# Reading an Interface: a Nanobody on a MarR-type Domain

Target, an HTH marR-type domain-containing protein from Bdellovibrio: MSNEIPESLRLFLRRNINSVSLLDVLFLLKRGAPQTWSPEELSVEMRTNKSYAASQLAELQALNLIHLDGTKYIYDPSPQDREMIEALESLYNSRRSTVINFIYSQPIDSIRDFADAFKIKKD

Starting binder, a nanobody (VHH): QVQLVESGGGLVQAGGSLRLSCTASGRGFNIADMAWFRQAPGKEREFLATVLGFNGNTYYMDSVKGRFTISRDKGKNTVYLQMDSLKPEDTAVYYCTAYDPSGGGKNYWGQGTQVTVSS

The two are predicted to dock like this:
């Protein structure tokens, strides 16, 4: 299963995409480019609350896949990331369950989670 | 703070059916992606099915497609796995997982429920 995904796309997914919903938001913004999106507009399109939409937009911005154009967000990855996202969308459409399995089957290996486990526990 | 509780496991004869339930406690899970995994003795954990919080789409592994059905209640905090035409090779511990979109996309896992299919 995971061997069907090229290594570069596997690394891209591990670095950037931790849920299928985040991936679907990314592709929505890509397909709509150069359309801009506020959290409110995205929440209406996705039939969800603004807090969820805002969190997804903030995450994509932190990954440098979108940026603020005034008060709204626009799809704007680097040329390298753009190429990866194009390839990933093609794979997602032709081999959807493979991509989904990879995203959800990734081991719990966040560097943040590792760093937190190294610190003294709070409670 | 977030807990997933699976139920509905048990012993069933081959050809039988079981319905598993998984309830997520906590805020914001009405829109979380939820999924089922299983782990048979001596094997790696295996993805089975997911239902997306974003659009409600469902996806299945080929090994269970047509036999298993994932669904979610109207509140979206409870996910079900209807398992039909069960085989001895379906014997495993079944786990529910959820992605919390408000918590930076963290994965949460239940403690699992045992399913045993006798021949």
């Amino acid at each position: 299963m995971s061997n069907e995904i090229p290594e570069s796309l596997r690394l891209f997914l591990r670095r950037n995409i931790n849920s299928v919903s985040l991936l679907d938001v990314l592709f929505l913004l890509k397909r709509g480019a150069p359309q801009t999106w506020s959290p409110e507009e995205l929440s209406v399109e996705m039939r969800t609350n603004k807090s969820y939409a805002a969190s997804q937009l903030a995450e994509l911005q932190a990954l440098n896949l979108i940026h603020l154009d005034g008060t709204k967000y626009i799809y704007d990855p680097s040329p390298q990331d753009r190429e990866m996202i194009e390839a990933l969308e093609s794979l997602y459409n032709s081999r959807r369950s493979t991509v989904i399995n990879f995203i959800y089957s990734q081991p719990i290996d966040s560097i943040r989670d590792f760093a937190d486990a190294f610190k003294i526990k709070k409670d | 703070q977030v807990q997933l509780v699976e139920s509905g496991g048990g012993l069933v004869q081959a050809g039988g059916s079981l319905r598993l339930s998984c309830t997520a406690s906590g805020r914001g899970f009405n829109i979380a992606d939820m999924a089922w995994f299983r782990q048979a003795p001596g094997k790696e954990r295996e993805f089975l099915a997911t239902v997306l919080g974003f659009n409600g789409n469902t996806y299945y592994m080929d090994s269970v497609k047509g036999r298993f059905t994932i669904s979610r209640d109207k509140g979206k905090n409870t996910v079900y796995l209807q398992m039909d035409s069960l085989k001895p090779e379906d014997t495993a511990v079944y786990y529910c997982t959820a992605y919390d979109p408000s918590g930076g996309g963290k994965n949460y896992w239940g403690q699992g429920t045992q399913v045993t299919v006798s021949s």

Both chains are numbered sequentially as shown, so the nanobody numbers do not follow an antibody scheme.

## The site and the starting contacts

MarR-type domains are typically found in DNA-binding proteins that regulate transcription. The site here centers on target residues Asn18, Ser19, Val20 and Ser21, where a loop runs into a helix, and on target Tyr104, with Asp24, Met46, Tyr52, Arg96 and Ile100 around them.

In the starting model, binder Asp33 in CDR1 hydrogen-bonds to the side chains of target Ser21 and Tyr104 and to the backbone of Val20 and Ser21. In CDR2, binder Thr50 packs against target Tyr104, Leu52 against Val20, and Tyr59 against Arg96 and Ile100. In CDR3, binder Tyr99 lies against target Asn18, Ser19 and Tyr104, while Pro101 meets Tyr52. Framework residues Phe37 and Phe47 add contacts with the target helix that carries Ile100 and Tyr104.

The structures and the outcomes below all come from computation, not from the bench, so every statement about binding is a forecast. Each round changes the parent sequence, meaning the best design so far. Try to guess each answer before reading on.

## The tip of CDR2

What does one added hydroxyl do in Phe54→Tyr? Binder Phe54 sits in CDR2 and packs against target Ser21, Asp24 and Met46.

The replacement outperforms the parent sequence in silico by a large margin, and it is carried forward. Tyr54 keeps all three of the old contacts, reaches target Tyr52 as well, and hydrogen-bonds to Asp24. The likely reason is that tyrosine keeps the aromatic ring while adding a polar group that suits an acidic neighbor.

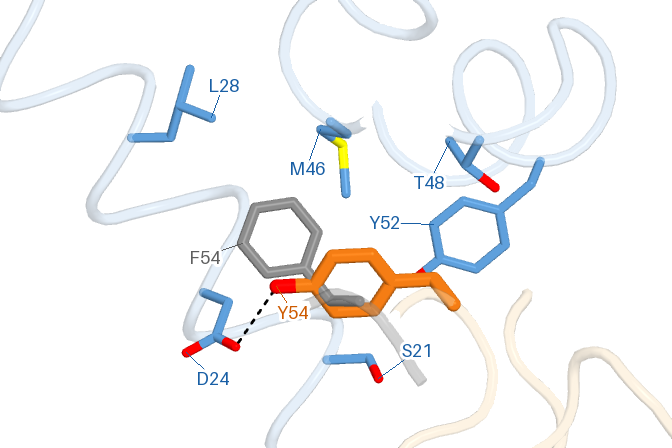
Close-up of Phe54→Tyr, with the old side chain in gray, the new one in orange and target residues, including Ser21, Asp24, Met46 and Tyr52, in blue. In every panel, a dashed line is a polar contact in that particular model; the discussion ignores those that don't recur across predictions.

## Across all three loops

Can the interface absorb Asp33→Tyr, Tyr59→Pro and Gly103→Ser together? Binder Asp33 holds its hydrogen bonds to Ser21 and Tyr104, Tyr59 packs on Arg96 and Ile100, and Gly103 in CDR3 only grazes target Asn18 and Glu59.

Computed binding goes down sharply, and the parent sequence stays. The model does not place this variant reliably, so its new contacts cannot be read. Losing the hydrogen bonds of Asp33 may contribute, but three replacements arrive together and the blame cannot be divided.

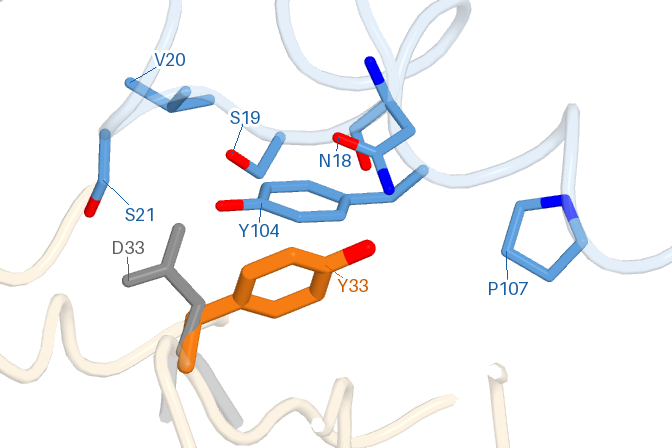
Close-up of Asp33→Tyr, with the variant laid onto the earlier design's pose, near target Ser19, Val20, Ser21 and Tyr104.

Would more aromatic surface help, through Gly53→Trp and Tyr99→Trp, with Gly103→Ser alongside? Binder Gly53 makes only a marginal contact with target Ser21. Tyr99 packs on target Tyr104 and hydrogen-bonds to its backbone, and Gly103 still grazes Asn18 and Glu59.

The trio is computed to be unfavorable, so it is dropped. Trp99 moves to target Asn18, Ser19 and Leu22 and hydrogen-bonds to Asn18, but its contacts with Tyr104 are gone. Trp53 and Ser103 find no lasting partner. The whole pose shifts, and binder Asp33 gives up its bond to the backbone of Ser21 and its packing on Tyr104, gaining a bond to Ser19. The weaker hold on Tyr104 is a plausible cause, though no single replacement can be singled out.

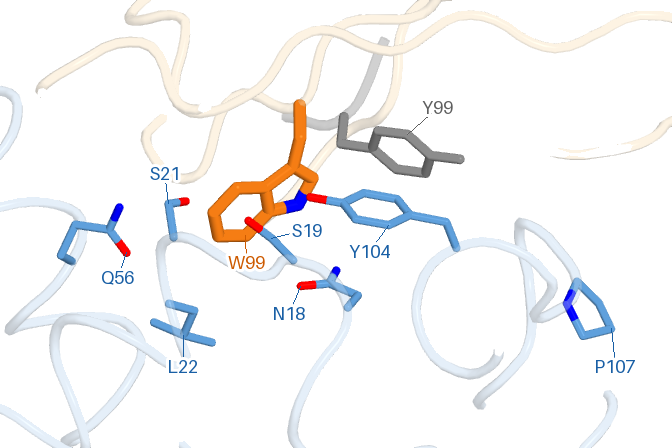
Close-up of Tyr99→Trp, with target Asn18, Ser19, Leu22 and Tyr104 among the residues drawn.

## The second half of CDR3

What if the loop changes at two adjacent positions, Ser102→Ala and Gly103→Tyr? Binder Ser102 brushes target Ser55, Gln56 and Glu59, and Gly103 brushes Asn18 and Glu59.

This pair underperforms in silico, and the parent sequence remains. Neither new side chain settles against the target, the pose shifts, and Asp33 loses its packing on Tyr104. Tyrosine is far larger than glycine, so crowding is one possible explanation.

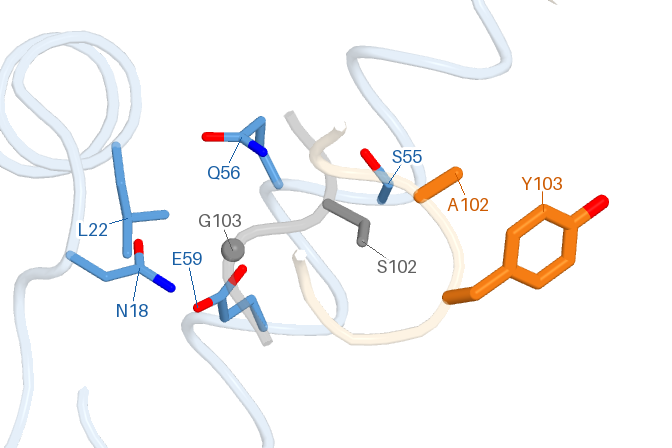
Close-up of Ser102→Ala and Gly103→Tyr, near target Asn18, Leu22, Ser55, Gln56 and Glu59.

Does stiffening the loop with Gly105→Pro change anything? Binder Gly105 has only a slight contact with target Asn18.

The prediction is essentially flat, and the replacement is not adopted. Pro105 does pack against target Arg112 and Asp113, yet these extra contacts bring no predicted gain. The contacts alone do not say why.

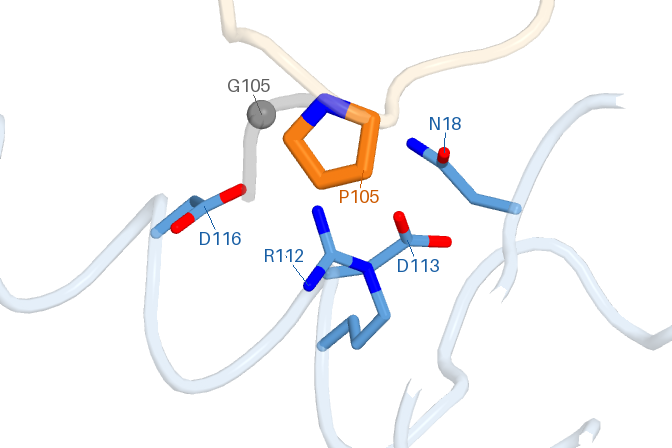
Close-up of Gly105→Pro, near target Asn18, Arg112, Asp113 and Asp116.

And if Gly105→Pro is joined by Gly103→Tyr? Both glycines start with no more than light contact, Gly103 with target Asn18 and Glu59, Gly105 with Asn18.

The combination is expected to reduce affinity, so the parent sequence holds. Tyr103 again has no steady partner, and Pro105 merely skims Asn18, although binder Ser102 gains a hydrogen bond to target Ser55. Because Gly105→Pro alone is close to neutral, suspicion falls on Gly103→Tyr, unless the two interfere with each other.

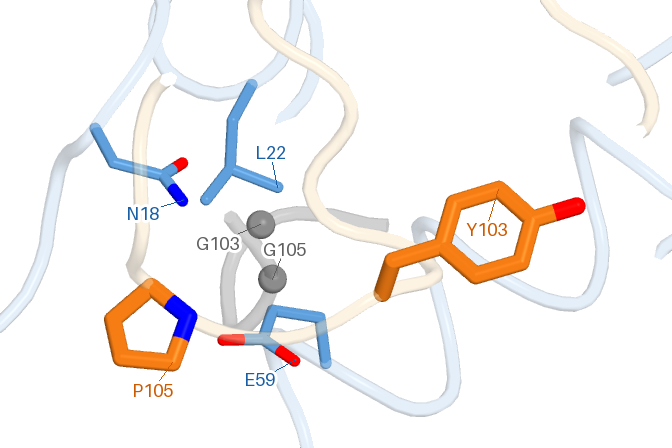
Close-up of Gly105→Pro and Gly103→Tyr, near target Asn18, Leu22 and Glu59.

Could a positive charge serve better at position 99, with Tyr99→Arg and Gly105→Pro made together? Binder Tyr99 packs on target Tyr104 and hydrogen-bonds to its backbone, while Gly105 scarcely meets Asn18.

A predicted loss follows, and neither replacement is kept. Arg99 hydrogen-bonds to both the side chain and the backbone of target Asn18 and packs on Asn18 and Ser19, but it leaves Tyr104. Binder Pro101 also loses its contact with Tyr52. With Gly105→Pro near neutral by itself, the arginine is the likelier cause in this setting, perhaps because the aromatic contact with Tyr104 is lost.

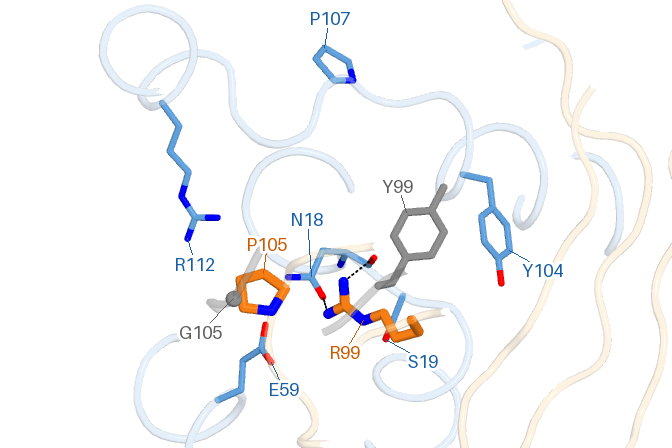
Close-up of Tyr99→Arg and Gly105→Pro, with target Asn18, Ser19, Tyr104 and Arg112 among the residues drawn.

## Between CDR2 and CDR3

How does the design respond to Gly53→Trp in CDR2 with Asp100→Arg in CDR3? Binder Gly53 lightly touches target Ser21, and Asp100 lightly touches Asn18.

Computed binding goes up, and both replacements join the parent sequence. Neither new side chain makes much direct contact: Trp53 has no stable partner, and Arg100 stays at the edge of Asn18. The gains appear elsewhere, as the backbone of binder Ala32 hydrogen-bonds to Ser21, Thr50 hydrogen-bonds to Tyr104, and Pro101 packs on Ser55. The swap from negative to positive charge at position 100 may matter, but the pair is tested only as a pair.

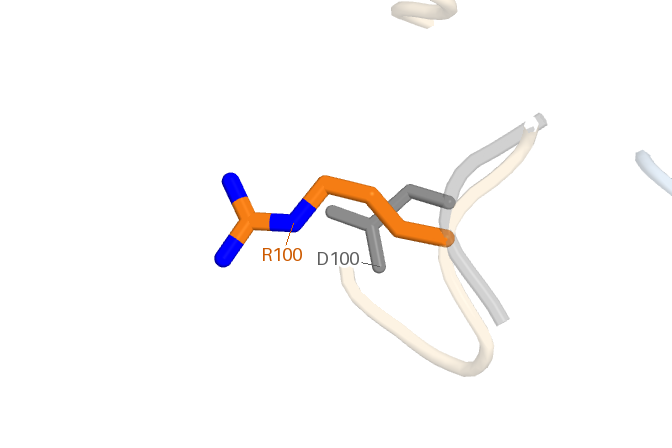
Close-up of Asp100→Arg, with no target residue close enough to be drawn.

## CDR1 and the start of CDR2

What becomes of the design with Ile31→Asn in CDR1 and Asn57→Ala in CDR2? Binder Ile31 sits at the margin of target Tyr52, and Asn57 has no lasting contact.

The pair is computed to be unfavorable and is set aside. Asn31 packs on Tyr52 more fully than isoleucine does, Trp53 joins it there, Phe37 packs on Ser105, and Tyr99 bonds to the backbone of Tyr104. Against that, Ala32 loses its backbone bond to Ser21, and Asp33 loses its bonds to the backbone of Val20 and Ser21. Those lost hydrogen bonds may outweigh the new packing.

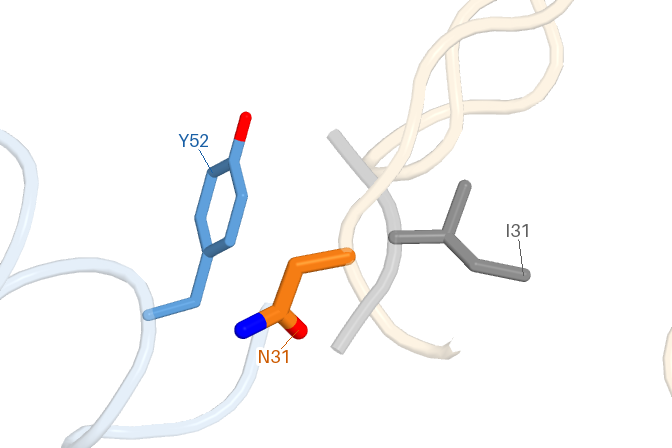
Close-up of Ile31→Asn, near target Tyr52.

Does Thr50 need its hydroxyl, or will Thr50→Val do? Binder Thr50 both packs on target Tyr104 and hydrogen-bonds to it.

Nothing of note changes in the prediction, and the parent sequence is retained. Val50 gives up the hydrogen bond but keeps the packing. Valine is close to threonine in size, which probably explains why the swap is tolerated.

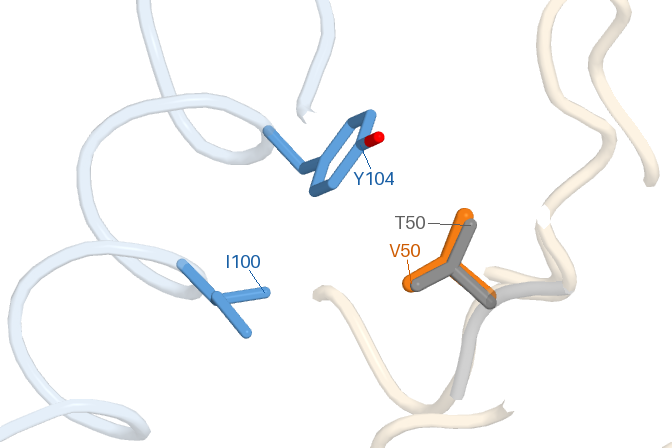
Close-up of Thr50→Val, near target Ile100 and Tyr104.

Is Ile31→Asn any different without its earlier companion? Binder Ile31 still has only its marginal contact with Tyr52.

It underperforms in silico on its own as well, so isoleucine stays. Asn31 again packs on Tyr52, while Ala32 loses its bond to Ser21 and Asp33 loses its bond to the backbone of Val20 and its packing on Tyr104. The asparagine is therefore enough to produce a loss, probably through this disturbance to its neighbors.

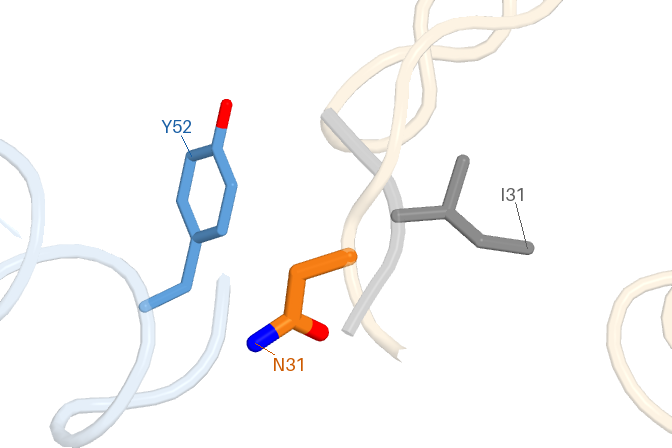
Close-up of Ile31→Asn made alone, near target Tyr52.

Would a gentler change at position 31 pass, in Ile31→Val with Pro101→Thr and Gly105→Ser? Binder Ile31 is at the edge of Tyr52, Pro101 packs on target Tyr52, Ser55 and Gln56, and Gly105 grazes Asn18.

A large predicted loss results, and all three are rejected. Val31 packs on Tyr52, Thr101 keeps Tyr52 and hydrogen-bonds to Gln56, and Ser105 packs on Asn18. Yet Ala32 and Asp33 lose the same contacts as in the previous round, a likely part of the problem. The three shares cannot be separated.

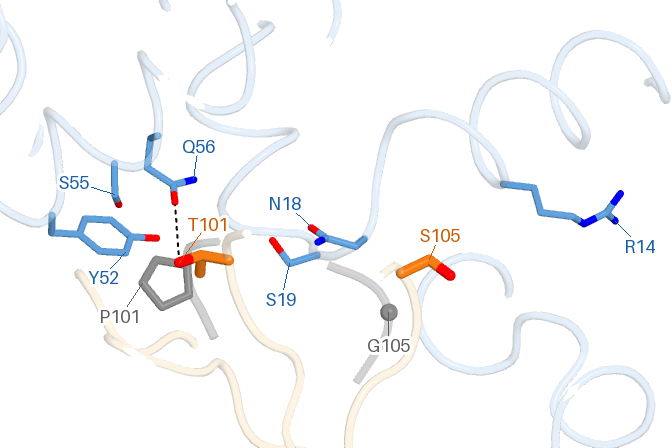
Close-up of Pro101→Thr and Gly105→Ser, with target Asn18, Tyr52, Ser55 and Gln56 among the residues drawn.

## CDR3 and CDR2 revisited

Can histidine stand in for arginine in Arg100→His? Binder Arg100 has only a faint contact with target Asn18.

The replacement is expected to reduce affinity, and Arg100 remains. His100 has the same faint contact, so contacts do not explain the drop. Histidine usually carries less positive charge than arginine at neutral pH, which is a possible reason.

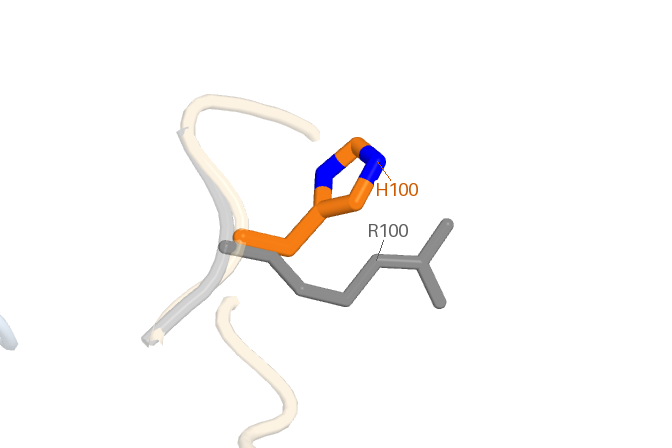
Close-up of Arg100→His, with no target residue close enough to be drawn.

What do two trimmed side chains cost, in Leu52→Ala and Ser102→Ala? Binder Leu52 packs on target Val20, and Ser102 packs on Ser55.

Computed binding goes down, and the parent sequence stands. Ala52 barely reaches Ser21, whereas the backbone of Ala102 hydrogen-bonds to Asn18 and Glu59. The pose shifts: Thr50 loses its bond to Tyr104, and Tyr54 loses both its bond to Asp24 and its packing on Met46. Tyr54 picks up Thr48, and binder Asn55 gains contacts with Met46 and Arg47. The smaller hydrophobic side chain at position 52 may loosen the fit, but the pair leaves this open.

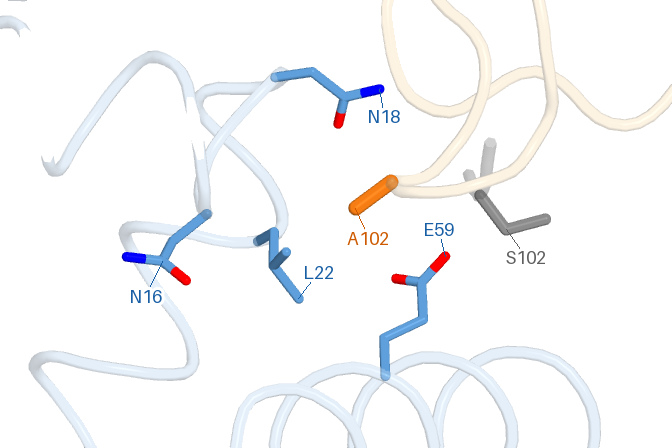
Close-up of Ser102→Ala, with the old binder laid onto the new pose, near target Asn16, Asn18, Leu22 and Glu59.

Is shape alone enough in Tyr59→Gln and Pro101→Leu? Binder Tyr59 packs on target Arg96 and Ile100, and Pro101 on Tyr52, Ser55 and Gln56.

Here the predicted loss is large, and both are discarded. Surprisingly, Gln59 and Leu101 meet the same target residues as before, and the only listed loss is the packing of Ser102 on Ser55. The contacts do not account for so large a drop.

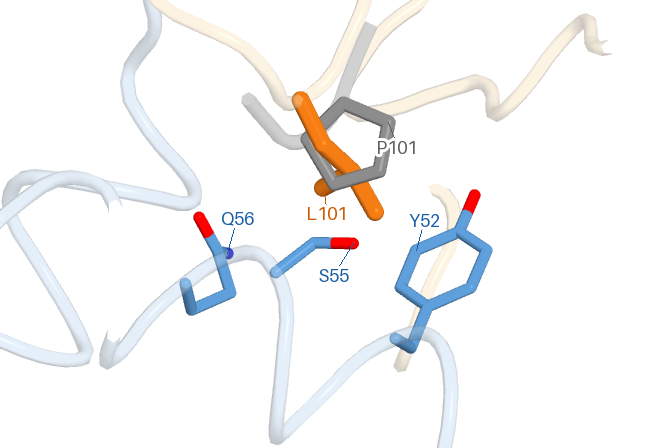
Close-up of Pro101→Leu, near target Tyr52, Ser55 and Gln56.

What happens when the CDR2 tip turns acidic, with Tyr54→Asp? Binder Tyr54 packs on target Ser21, Met46 and Tyr52 and hydrogen-bonds to Asp24.

The change is computed to be strongly unfavorable, and Tyr54 is kept. No reliable placement emerges, so new contacts cannot be described. Aspartate removes the aromatic ring and puts a negative charge where the target already has one, at Asp24, so repulsion is a reasonable inference.

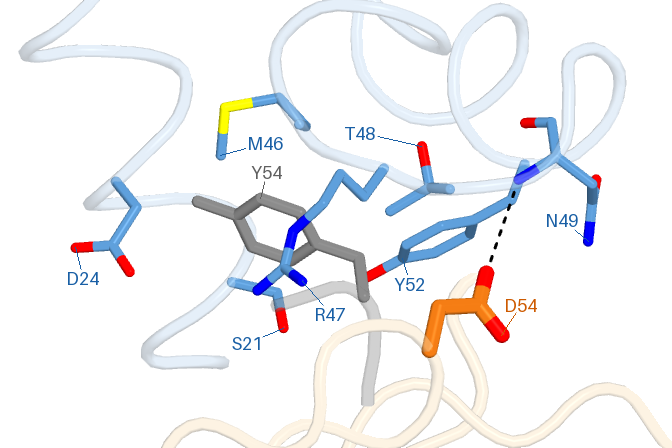
Close-up of Tyr54→Asp, with target Ser21, Asp24, Met46 and Tyr52 among the residues drawn.

## The end of CDR1 against CDR3

How do Ala35→Pro, Tyr99→Arg and Ser102→Ala behave as a set? Binder Ala35, at the end of CDR1, has no steady contact; Tyr99 packs on target Tyr104, and Ser102 packs on Ser55.

The set outperforms the parent sequence in silico, and all three replacements are carried forward. Pro35 now packs on Tyr104. Arg99 does too, while hydrogen-bonding to the side chain of Asn18 and to the backbone of Asn18, Ile103 and Tyr104. Ala102 makes only light contacts, but the backbone of neighboring Pro101 bonds to that of Asn18 and Ser19, even as Pro101 leaves Tyr52 and Ser55. Unlike in its earlier round, Arg99 holds Asn18 and Tyr104 together, which may help explain the gain. Credit still belongs to the set.

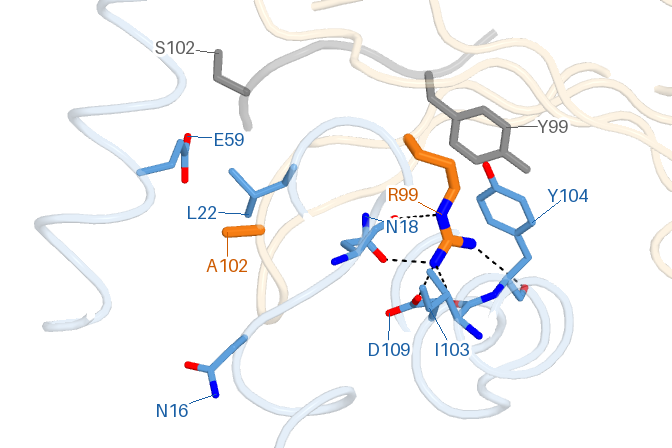
Close-up of Tyr99→Arg and Ser102→Ala, with target Asn18, Glu59, Ile103 and Tyr104 among the residues drawn.

## The complete interface

This last parent sequence is the overall best, with a large predicted gain over the start. It carries Gly53→Trp, Phe54→Tyr, Ala35→Pro, Tyr99→Arg, Asp100→Arg and Ser102→Ala.

Best design: QVQLVESGGGLVQAGGSLRLSCTASGRGFNIADMPWFRQAPGKEREFLATVLWYNGNTYYMDSVKGRFTISRDKGKNTVYLQMDSLKPEDTAVYYCTARRPAGGGKNYWGQGTQVTVSS

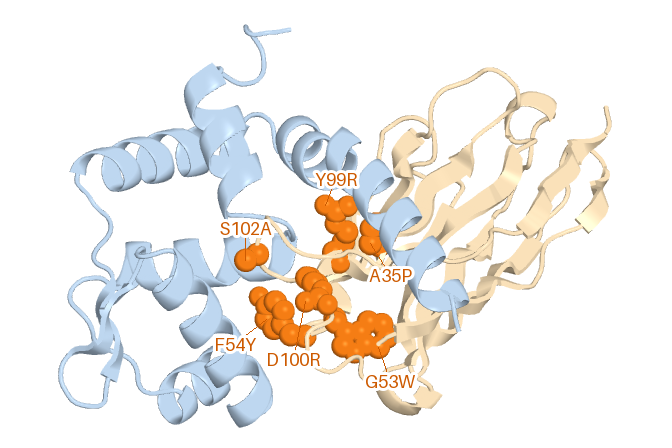
The whole final complex, with the target in pale blue, the binder in pale orange and the side chains that differ from the start as orange spheres.

## What this target wants from a binder

The predictions favor a tyrosine at position 54, the best-supported lesson here: an aromatic ring for Ser21, Met46 and Tyr52, with a polar group for Asp24. Phenylalanine is computed to be weaker and aspartate much weaker, so avoid negative charge there.

They also favor keeping Asp33, whose hydrogen bonds reach Val20, Ser21 and Tyr104, although its only replacement came in a group. Isoleucine at position 31 is worth leaving alone, since asparagine alone is unfavorable and valine appears only in a losing group. At position 50, a compact side chain that packs on Tyr104 seems sufficient, as threonine and valine score alike in effect.

Leu52 on Val20, and Tyr59 on Arg96 and Ile100, look worth preserving, but their replacements were never tested alone. The same caution covers Pro101.

In CDR3, arginine at position 100 is favored over histidine, and positive charge may be the reason. Arginine at position 99 depends on context: it accompanies a loss in one background and a gain beside Pro35 and Ala102 in another. Ala102 likewise appears in both losing and winning groups, and so does Trp53, which never gains a steady contact of its own in the rounds that introduce it. Glycine is the safer choice at position 103, where serine and tyrosine appear only in losing combinations. Position 105 tolerates proline without benefit.

Above all, the predictions favor side chains that hold Asn18, Ser21, Asp24 and Tyr104 without disturbing their neighbors. A new contact is not, by itself, a predicted improvement.